# Reshaping a Nanobody Surface Against a FeoA-like Domain

The target is the ferrous iron transporter FeoA-like domain-containing protein from Marispirochaeta.

Target sequence: MRHSDGNTMMTLRTPADLRTGRSCRVSALGKGRSFRARMVSLGIRPGAILTVVGGHGAGPRLLQVGPQRVMIGAEMVRHIFVTEEPYNE

Starting nanobody, numbered sequentially along the chain: EVQLVESGGGLVQPGGSLRLSCAASGRTFRLDKVGWFRQAPGQEREFVALIDLSDGSTDYSDSAKGRFTISRDNAKNTVYLQMNSLKPEDTGVYFCAARDDSPSLDTYWGQGTQVTVSS

The two are predicted to dock like this:
């Protein structure tokens, strides 16, 4: 089972580490204020739920964010840190 | 099953430098990413720097870019954060985090090392 220290809210996972169909919760955003503002304007903020809709390998990811779908480029997706939601969502 | 120990924190004046170390032990051969995060009292833990152990690529927060350098010494299973041009806003507890490549992608954390930038 999981052996992470105290089930911390932060991991080093990104949406690129999840299979299509999986949901995750944003734990942190990297880079800085400009990037964070762009992500927040798309609904991607700490606590938000994202579902991976498409993408693979080193390429961009199509994410479901609330009622909309957004394409996030490969470089940007590396700065969205997430925890995977339980399978039964 | 992986233990991380940070060291190198301390008190330094603005403009000074510190080098933090994150020494990994245990099942370290499966680690694929190591990063540094920091947390000031009353604040959320924030990303500082990350190194991908598979290809050596690095990423930095905007506040760290240009001042901090993350690097590794594979022979010592140690990752470093060289922090230059330190500012009071860099004050906080610095935590090392490492991720393994298991199916669960477990994340391991150290206990943290205090960095205080004050005159």
């Amino acid at each position: 089972m999981r052996h992470s220290d105290g089930n911390t809210m932060m991991t080093l996972r990104t949406p690129a580490d999840l299979r299509t169909g999986r949901s995750c919760r944003v734990s942190a955003l990297g880079k800085g204020r400009s990037f964070r503002a762009r992500m927040v304007s798309l609904g991607i903020r700490p606590g938000a739920i994202l579902t991976v809709v498409g993408g693979h390998g080193a390429g961009p990811r199509l994410l479901q964010v609330g009622p909309q779908r957004v394409m996030i480029g490969a470089e940007m997706v590396r700065h969205i840190f997430v925890t995977e939601e339980p399978y039964n969502e | 099953e992986v233990q991380l120990v940070e060291s190198g924190g301390g008190l330094v004046q603005p403009g000074g430098s510190l080098r933090l170390s994150c020494a990994a032990s245990g099942r370290t051969f499966r680690l694929d990413k190591v990063g540094w995060f920091r947390q000031a009292p009353g604040q959320e833990r924030e990303f500082v720097a990350l190194i991908d152990l598979s290809d050596g690529s690095t990423d930095y927060s905007d506040s760290a870019k240009g001042r901090f350098t993350i690097s590794r010494d594979n022979a010592k299973n140690t990752v470093y954060l060289q922090m230059n041009s330190l500012k009071p806003e860099d004050t906080g507890v610095y935590f090392c985090a490492a991720r393994d490549d298991s199916p669960s992608l477990d994340t391991y954390w150290g206990q943290g090392t205090q960095v205080t930038v004050s005159s």

Nothing here was tested in the laboratory: the structures, and every effect on binding, are a model's predictions.

## 1. D to Y at position 59

The first candidate carried the mutation D to Y at position 59, in CDR2, and the modelled interface deteriorated. In the starting design, D59 formed a salt bridge with the target's R78 and lay against the target's H79, both in a helix. The model could not place Y59 reliably, so its new contacts are unknown. A likely reason is charge: tyrosine has no negative charge to offer R78. The starting design remained the best design so far.

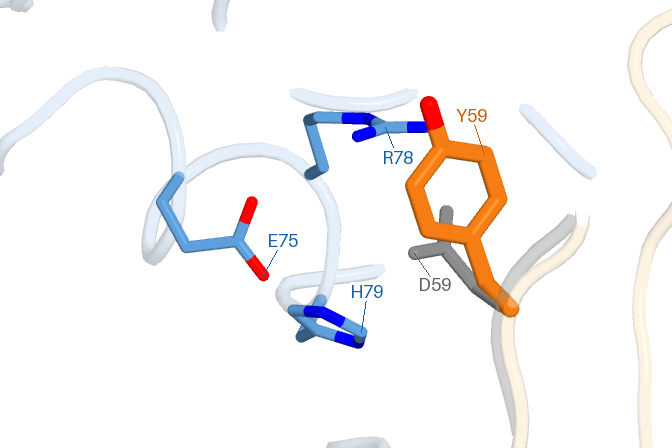
D to Y at position 59, laid onto the earlier design's pose, with the old side chain in gray, the new one in orange and the target's E75, R78 and H79 in blue. Each close-up shows one of several predicted models, with close polar atoms joined by dashes; only those that persist from model to model count as bonds in the text.

## 2. A to F at position 97

Next came A to F at position 97, in CDR3. Again the modelled interface deteriorated. A97 is a small residue that rested against the target's L12, a loop leucine. Phenylalanine is also nonpolar, so polarity is not the obvious problem; its much greater bulk may be, in a place occupied by a single methyl group. With no dependable position for F97, the contacts cannot confirm this. Alanine was kept.

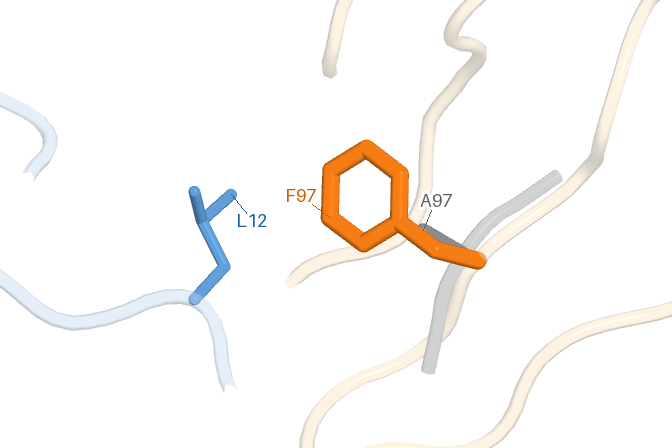
A to F at position 97, shown with the target's L12.

## 3. A to G at position 98

The mutation A to G at position 98, one residue further along CDR3, left the modelled interface essentially unchanged. Both A98 and G98 made only slight contact with the target's L12, and the methyl group removed was probably contributing little. The nanobody also settled somewhat differently on the target, and the salt bridge between the binder's D59 and the target's R78 disappeared from the model. The contacts do not explain why that loss carried no visible penalty. The candidate was not carried forward.

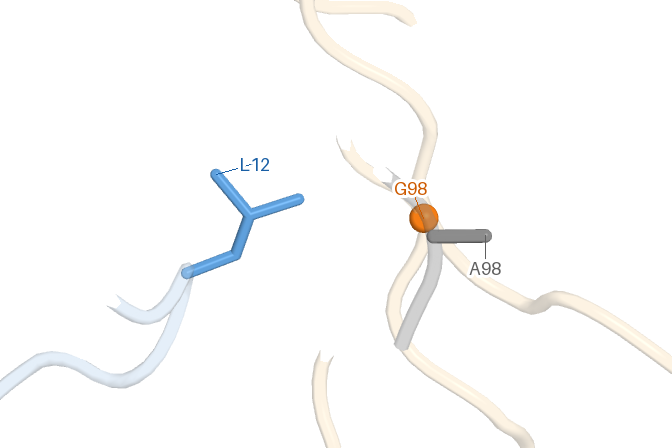
A to G at position 98, shown with the target's L12.

## 4. S to T at position 104 and L to P at position 105

Two neighbouring CDR3 mutations were made together: S to T at position 104 and L to P at position 105. The modelled interface held level, neither better nor worse. Residue 104 touched the target's R13 only lightly before and after. L105 had lain against the target's R13 and D17; P105 stayed against D17, while its backbone hydrogen-bonded to R13. The binding pose moved, and the D59 salt bridge with R78 was again lost. One set of contacts may have offset the other, but the paired changes cannot be separated. Neither was kept.

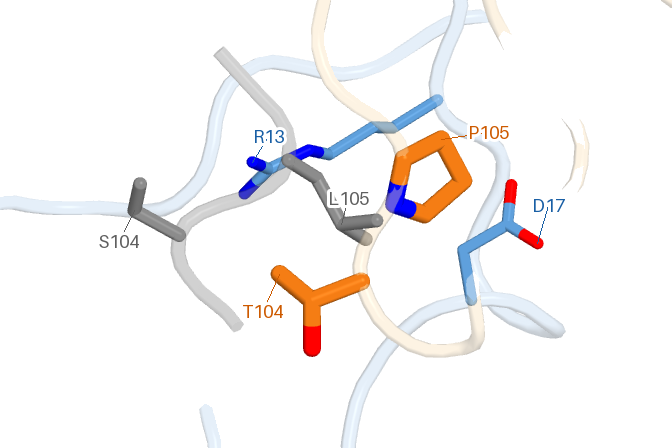
S to T at position 104 and L to P at position 105, shown with the target's R13 and D17.

## 5. Y to K at position 108

With Y to K at position 108, near the end of CDR3, the modelled interface deteriorated. Y108 had no lasting contact with the target in the best design so far, so no lost interaction accounts for the result. The replacement exchanged an aromatic ring for a flexible, positively charged chain, and the model gave K108 no trustworthy position. The contacts leave the cause open. Tyrosine stayed in place.

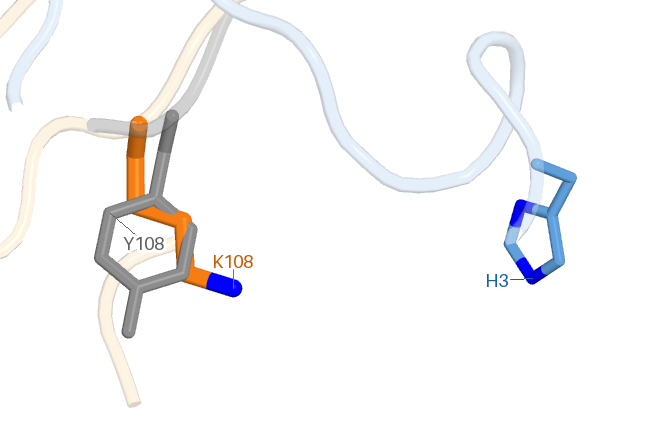
Y to K at position 108, shown with the target's H3.

## 6. G to I at position 35 and A to M at position 98

This candidate combined G to I at position 35, in CDR1, with A to M at position 98, in CDR3. Its modelled interface deteriorated. G35 had made no lasting contact with the target, and A98 had only brushed L12. Both replacements are considerably larger, and neither could be placed reliably. Added bulk is a plausible cause, but the pair does not show which residue mattered. Both original residues were retained.

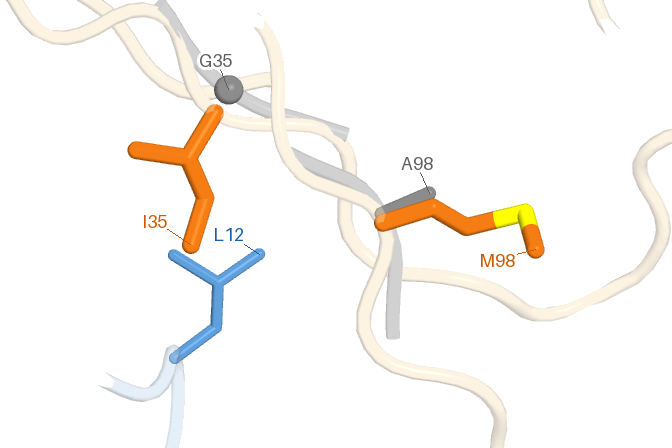
G to I at position 35 and A to M at position 98, laid onto the earlier design's pose and shown with the target's L12.

## 7. S to R at position 57

Here S to R at position 57, in CDR2, was tried, and the modelled interface improved. S57 had no lasting contact with the target. R57 formed a salt bridge with the target's E75 and lay along R78, although that brought two positive charges close together. D59 no longer rested against H79. The new attraction to E75 probably outweighed the repulsion from R78. This candidate became the best design so far, and R57 was carried forward.

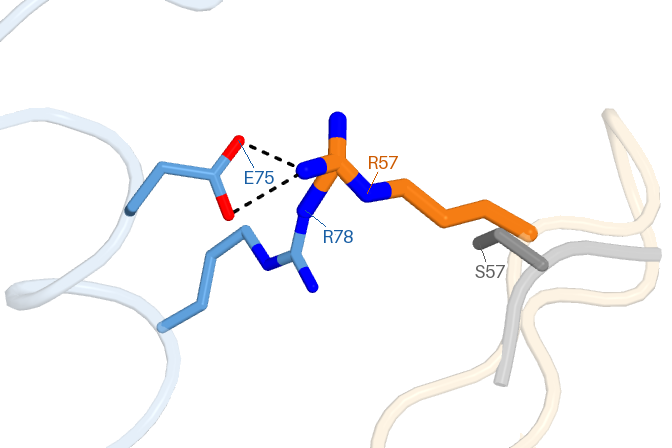
S to R at position 57, shown with the target's E75 and R78.

## 8. L to K at position 50 and L to Q at position 105

Two leucines were replaced together: L to K at position 50, in CDR2, and L to Q at position 105, in CDR3. The modelled interface improved by a large margin. L50 had sat against the target's L12; K50 instead hydrogen-bonded to the backbone of R78 and lay against F81, despite its positive charge being near that of R78. Q105 kept the contact with R13 and added a hydrogen bond to it. The binder's D59 also came to rest against R78 and moved away from the like-charged E75. Better polar matching may explain the gain, but this pair alone cannot divide the credit. Both mutations were carried forward with R57.

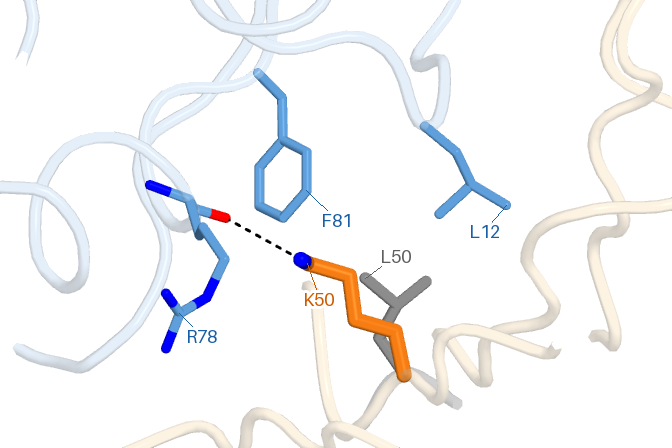
L to K at position 50, shown with the target's L12, R78 and F81.

## 9. D to S at position 59

D to S at position 59 caused the modelled interface to deteriorate sharply. In the best design so far, D59 both lay against the target's R78 and formed a salt bridge with it. Serine is polar but uncharged, so it cannot replace that bridge, which probably accounts for at least part of the loss. S59 had no dependable position in the model. The aspartate was kept.

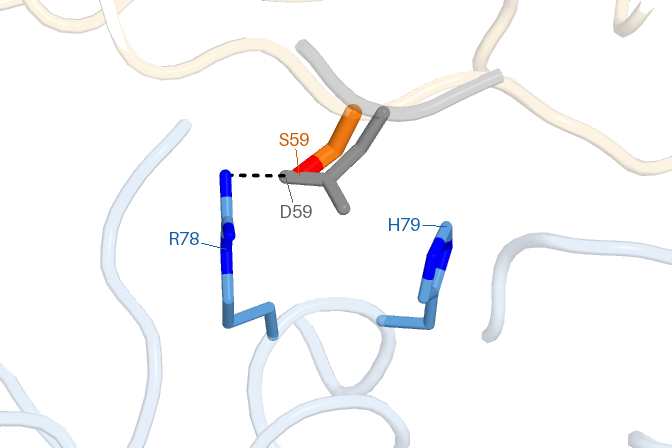
D to S at position 59, shown with the target's R78 and H79.

## 10. S to R at position 104

A charged residue was then placed in CDR3, S to R at position 104, with no appreciable effect on the modelled interface. Like S104, R104 met the target's R13 only in passing. Elsewhere, the binder's framework residue R45 gained contact with the target's M10. Position 104 probably lies too far out for the added charge to matter much. The mutation was not carried forward.

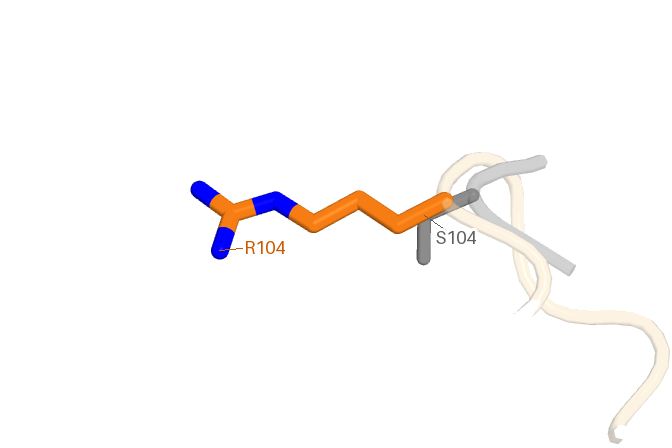
S to R at position 104, with no target residue close enough to be drawn.

## 11. A to N at position 97

The mutation A to N at position 97 made the modelled interface deteriorate severely. N97 still rested against the target's L12, as A97 had, but its surroundings changed. The binder's R99 lost both its hydrogen bond to the backbone of L12 and its contact with that leucine's surface, and came near the like-charged R13. K50 moved against L12. Asparagine's polar side chain is probably a poor match for leucine. A97 was retained.

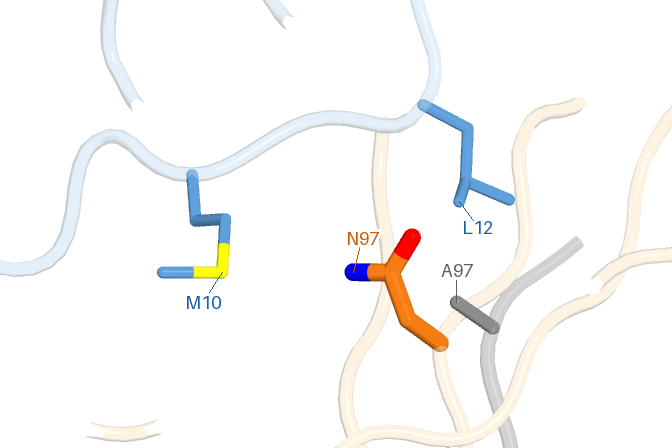
A to N at position 97, shown with the target's M10 and L12.

## 12. T to S at position 107 and Y to I at position 108

These adjacent CDR3 mutations, T to S at position 107 and Y to I at position 108, led the modelled interface to deteriorate. T107 had made light contact with the target's R2, H3, S4, T11 and L12; S107 touched only M10, T11 and L12. I108 lost a slight contact with H3. More strikingly, R99 gave up its hydrogen bond to the L12 backbone and its salt bridge with D17, which K33 took over, while Q105 lost its bond to R13. The smaller serine may have weakened the local fit, but the two changes cannot be told apart. Neither was kept.

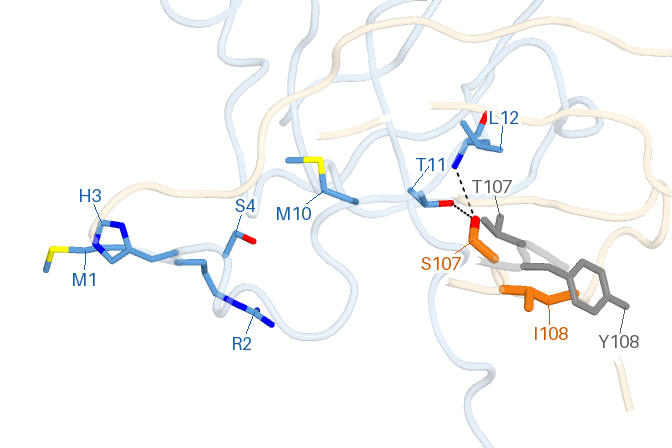
T to S at position 107 and Y to I at position 108, shown with the target's M1, R2, H3, S4, M10, T11 and L12.

## 13. R to S at position 57

Reversing an earlier change, R to S at position 57 left the modelled interface much as it was. R57 had lain along the target's R78, with their like charges close; S57 made no lasting contact. Losing the favourable surface contact may have been balanced by relief from repulsion. The arginine that helped earlier was therefore no longer clearly needed beside K50 and Q105. It nevertheless remained in the best design so far.

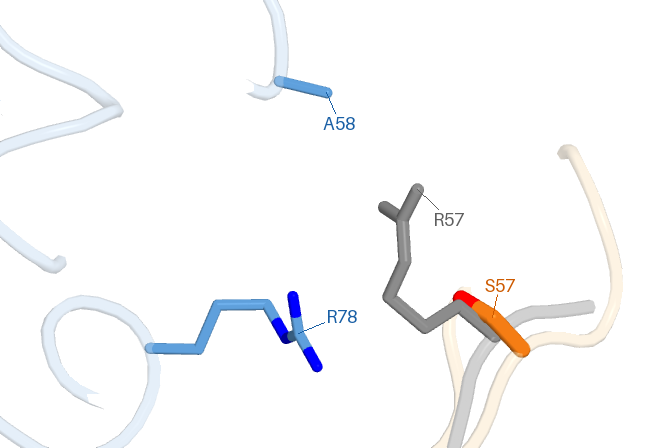
R to S at position 57, shown with the target's A58 and R78.

## 14. V to F at position 34 and G to S at position 35

In CDR1, V to F at position 34 was paired with G to S at position 35, and the modelled interface deteriorated. V34 and G35 had each touched the target's L12 lightly. F34 lost that contact, whereas S35 rested against L12 more fully. F37 gained contact with F81 and R45 with M10, but K50 left F81 and D62 lost a hydrogen bond to the backbone of G32. The added bulk may have disturbed this arrangement, though neither mutation can be blamed alone. Both were dropped.

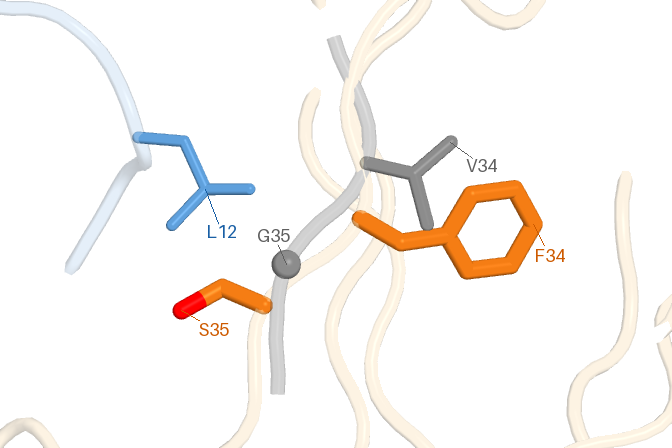
V to F at position 34 and G to S at position 35, shown with the target's L12.

## 15. S to W at position 104

S to W at position 104 also made the modelled interface deteriorate. W104 had no more than the slight contact with the target's R13 that S104 already made, so the large aromatic ring found no clear partner. The binder's K33 gained a salt bridge with D17, yet this did not rescue the candidate. Exposing a bulky, mostly nonpolar ring without burying it against the target may be unfavourable. Serine was kept.

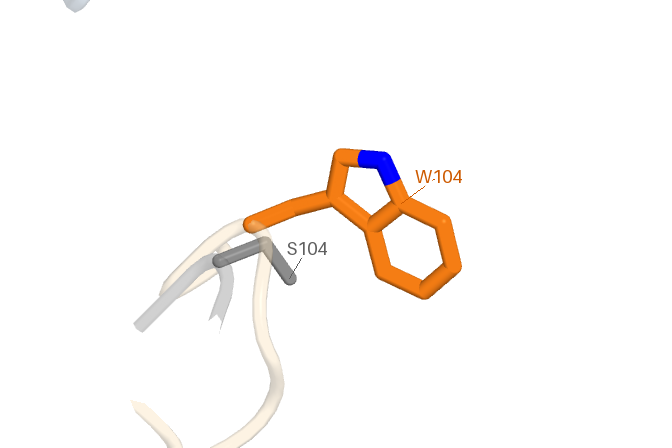
S to W at position 104, with no target residue close enough to be drawn.

## 16. D to E at position 59 and R to Y at position 99

This candidate joined D to E at position 59 with R to Y at position 99, in CDR3, and its modelled interface deteriorated greatly. D59 had bridged to the target's R78, while R99 had bridged to D17, hydrogen-bonded to the L12 backbone and covered part of L12. Neither new side chain could be placed reliably. Tyrosine cannot supply arginine's positive charge to D17, a likely contributor. Glutamate keeps the negative charge, so its own effect remains unresolved. Both original residues stayed.

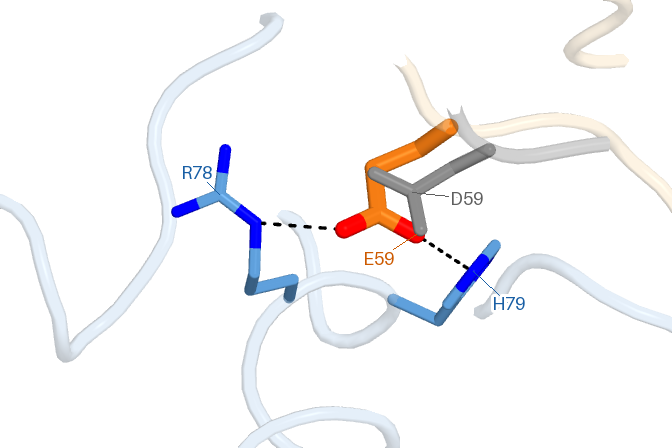
D to E at position 59, shown with the target's R78 and H79.

## 17. T to V at position 107

When T to V at position 107 was tried alone, the modelled interface deteriorated markedly. T107 had touched the target's R2, H3, S4, T11 and L12 lightly; V107 kept slight contact with T11 and L12, met M10, and lost the others. Valine is close to threonine in size but lacks its hydroxyl group, so lost polarity is the likelier problem. Threonine was retained.

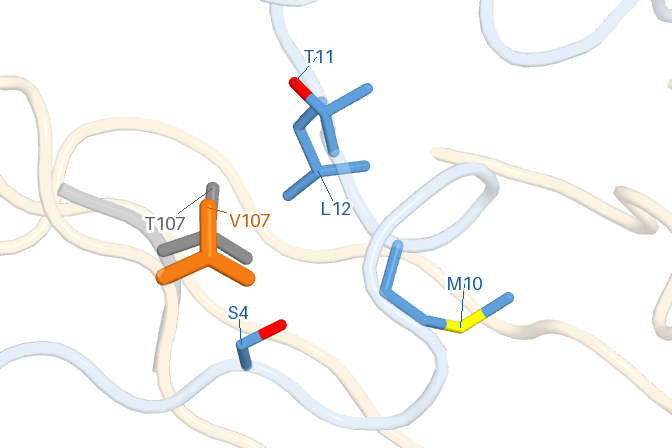
T to V at position 107, shown with the target's S4, M10, T11 and L12.

## 18. K to L at position 50

Restoring the original residue, K to L at position 50 brought no real change in the modelled interface. L50 returned to the target's L12, giving up K50's hydrogen bond to the R78 backbone and its contact with F81; D59 also lost its surface contact with R78. Nonpolar contact with L12 probably compensated. Because Q105 was still present, this result suggests that L to Q at position 105 supplied most of the earlier paired gain. K50 stayed in the best design so far.

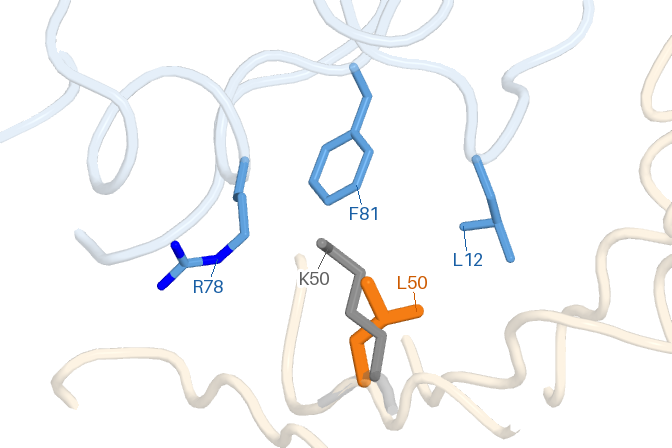
K to L at position 50, shown with the target's L12, R78 and F81.

## 19. K to V at position 33

The mutation K to V at position 33, in CDR1, improved the modelled interface. K33 had only grazed the target's L12 and D17, whereas V33 settled against L12. A compact nonpolar side chain probably suits this leucine better than a charged, flexible one. The candidate became the best design so far, with V33 joining K50, R57 and Q105.

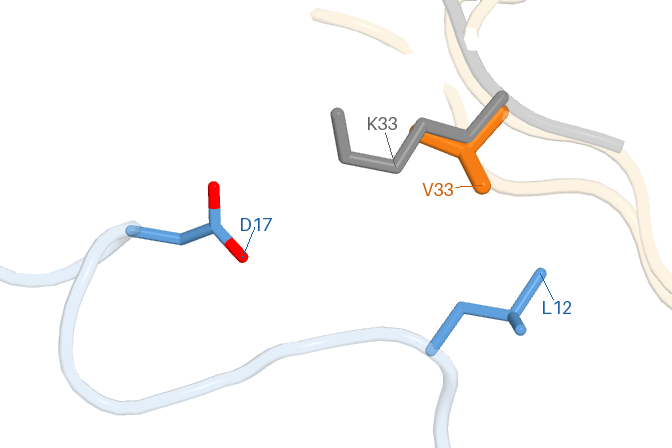
K to V at position 33, shown with the target's L12 and D17.

## The resulting design

The overall best design was this last candidate, which differs from the start by K to V at position 33, L to K at position 50, S to R at position 57 and L to Q at position 105. Its modelled interface was far better than that of the starting nanobody.

Final nanobody sequence: EVQLVESGGGLVQPGGSLRLSCAASGRTFRLDVVGWFRQAPGQEREFVAKIDLSDGRTDYSDSAKGRFTISRDNAKNTVYLQMNSLKPEDTGVYFCAARDDSPSQDTYWGQGTQVTVSS

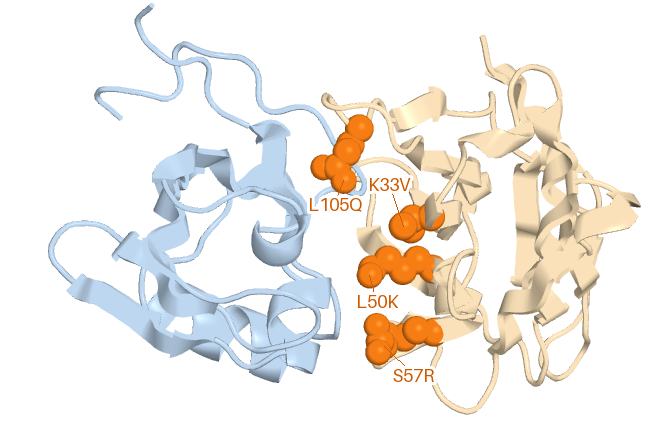
The whole final complex, with the target in pale blue, the binder in pale orange and the side chains that differ from the start as orange spheres.

## What this target wants from a binder

The predictions favor a nonpolar patch against the target's L12, flanked by well-placed charges. At binder position 33, compact valine was preferred to lysine. At 97, small, nonpolar alanine was favored over both bulky phenylalanine and polar asparagine. Framework residue F37 also covers M10 and L12, while F47 lies against G30, H79 and F81.

Position 59 calls for a negative charge facing R78: tyrosine and serine both fared worse, although glutamate was tried only alongside another change. Arginine at 99 can pair with D17 and bond to the L12 backbone, but its importance was not isolated either. D62 supports the opposite edge through K31 and G32.

At 105, glutamine appears valuable for its hydrogen bond to R13. At 107, threonine is favored; valine alone was much worse, and serine fared worse in a pair. Tyrosine at 108 is best left alone, though the contacts do not say why.

Other positions are more tolerant. Lysine and leucine performed alike at 50, and arginine at 57 helped at first but later made little difference. Position 104 accepted arginine but not tryptophan, so bulk without a partner is best avoided there. Larger residues at 34, 35 and 98 appeared only in unsuccessful pairs, which advises caution rather than a firm rule.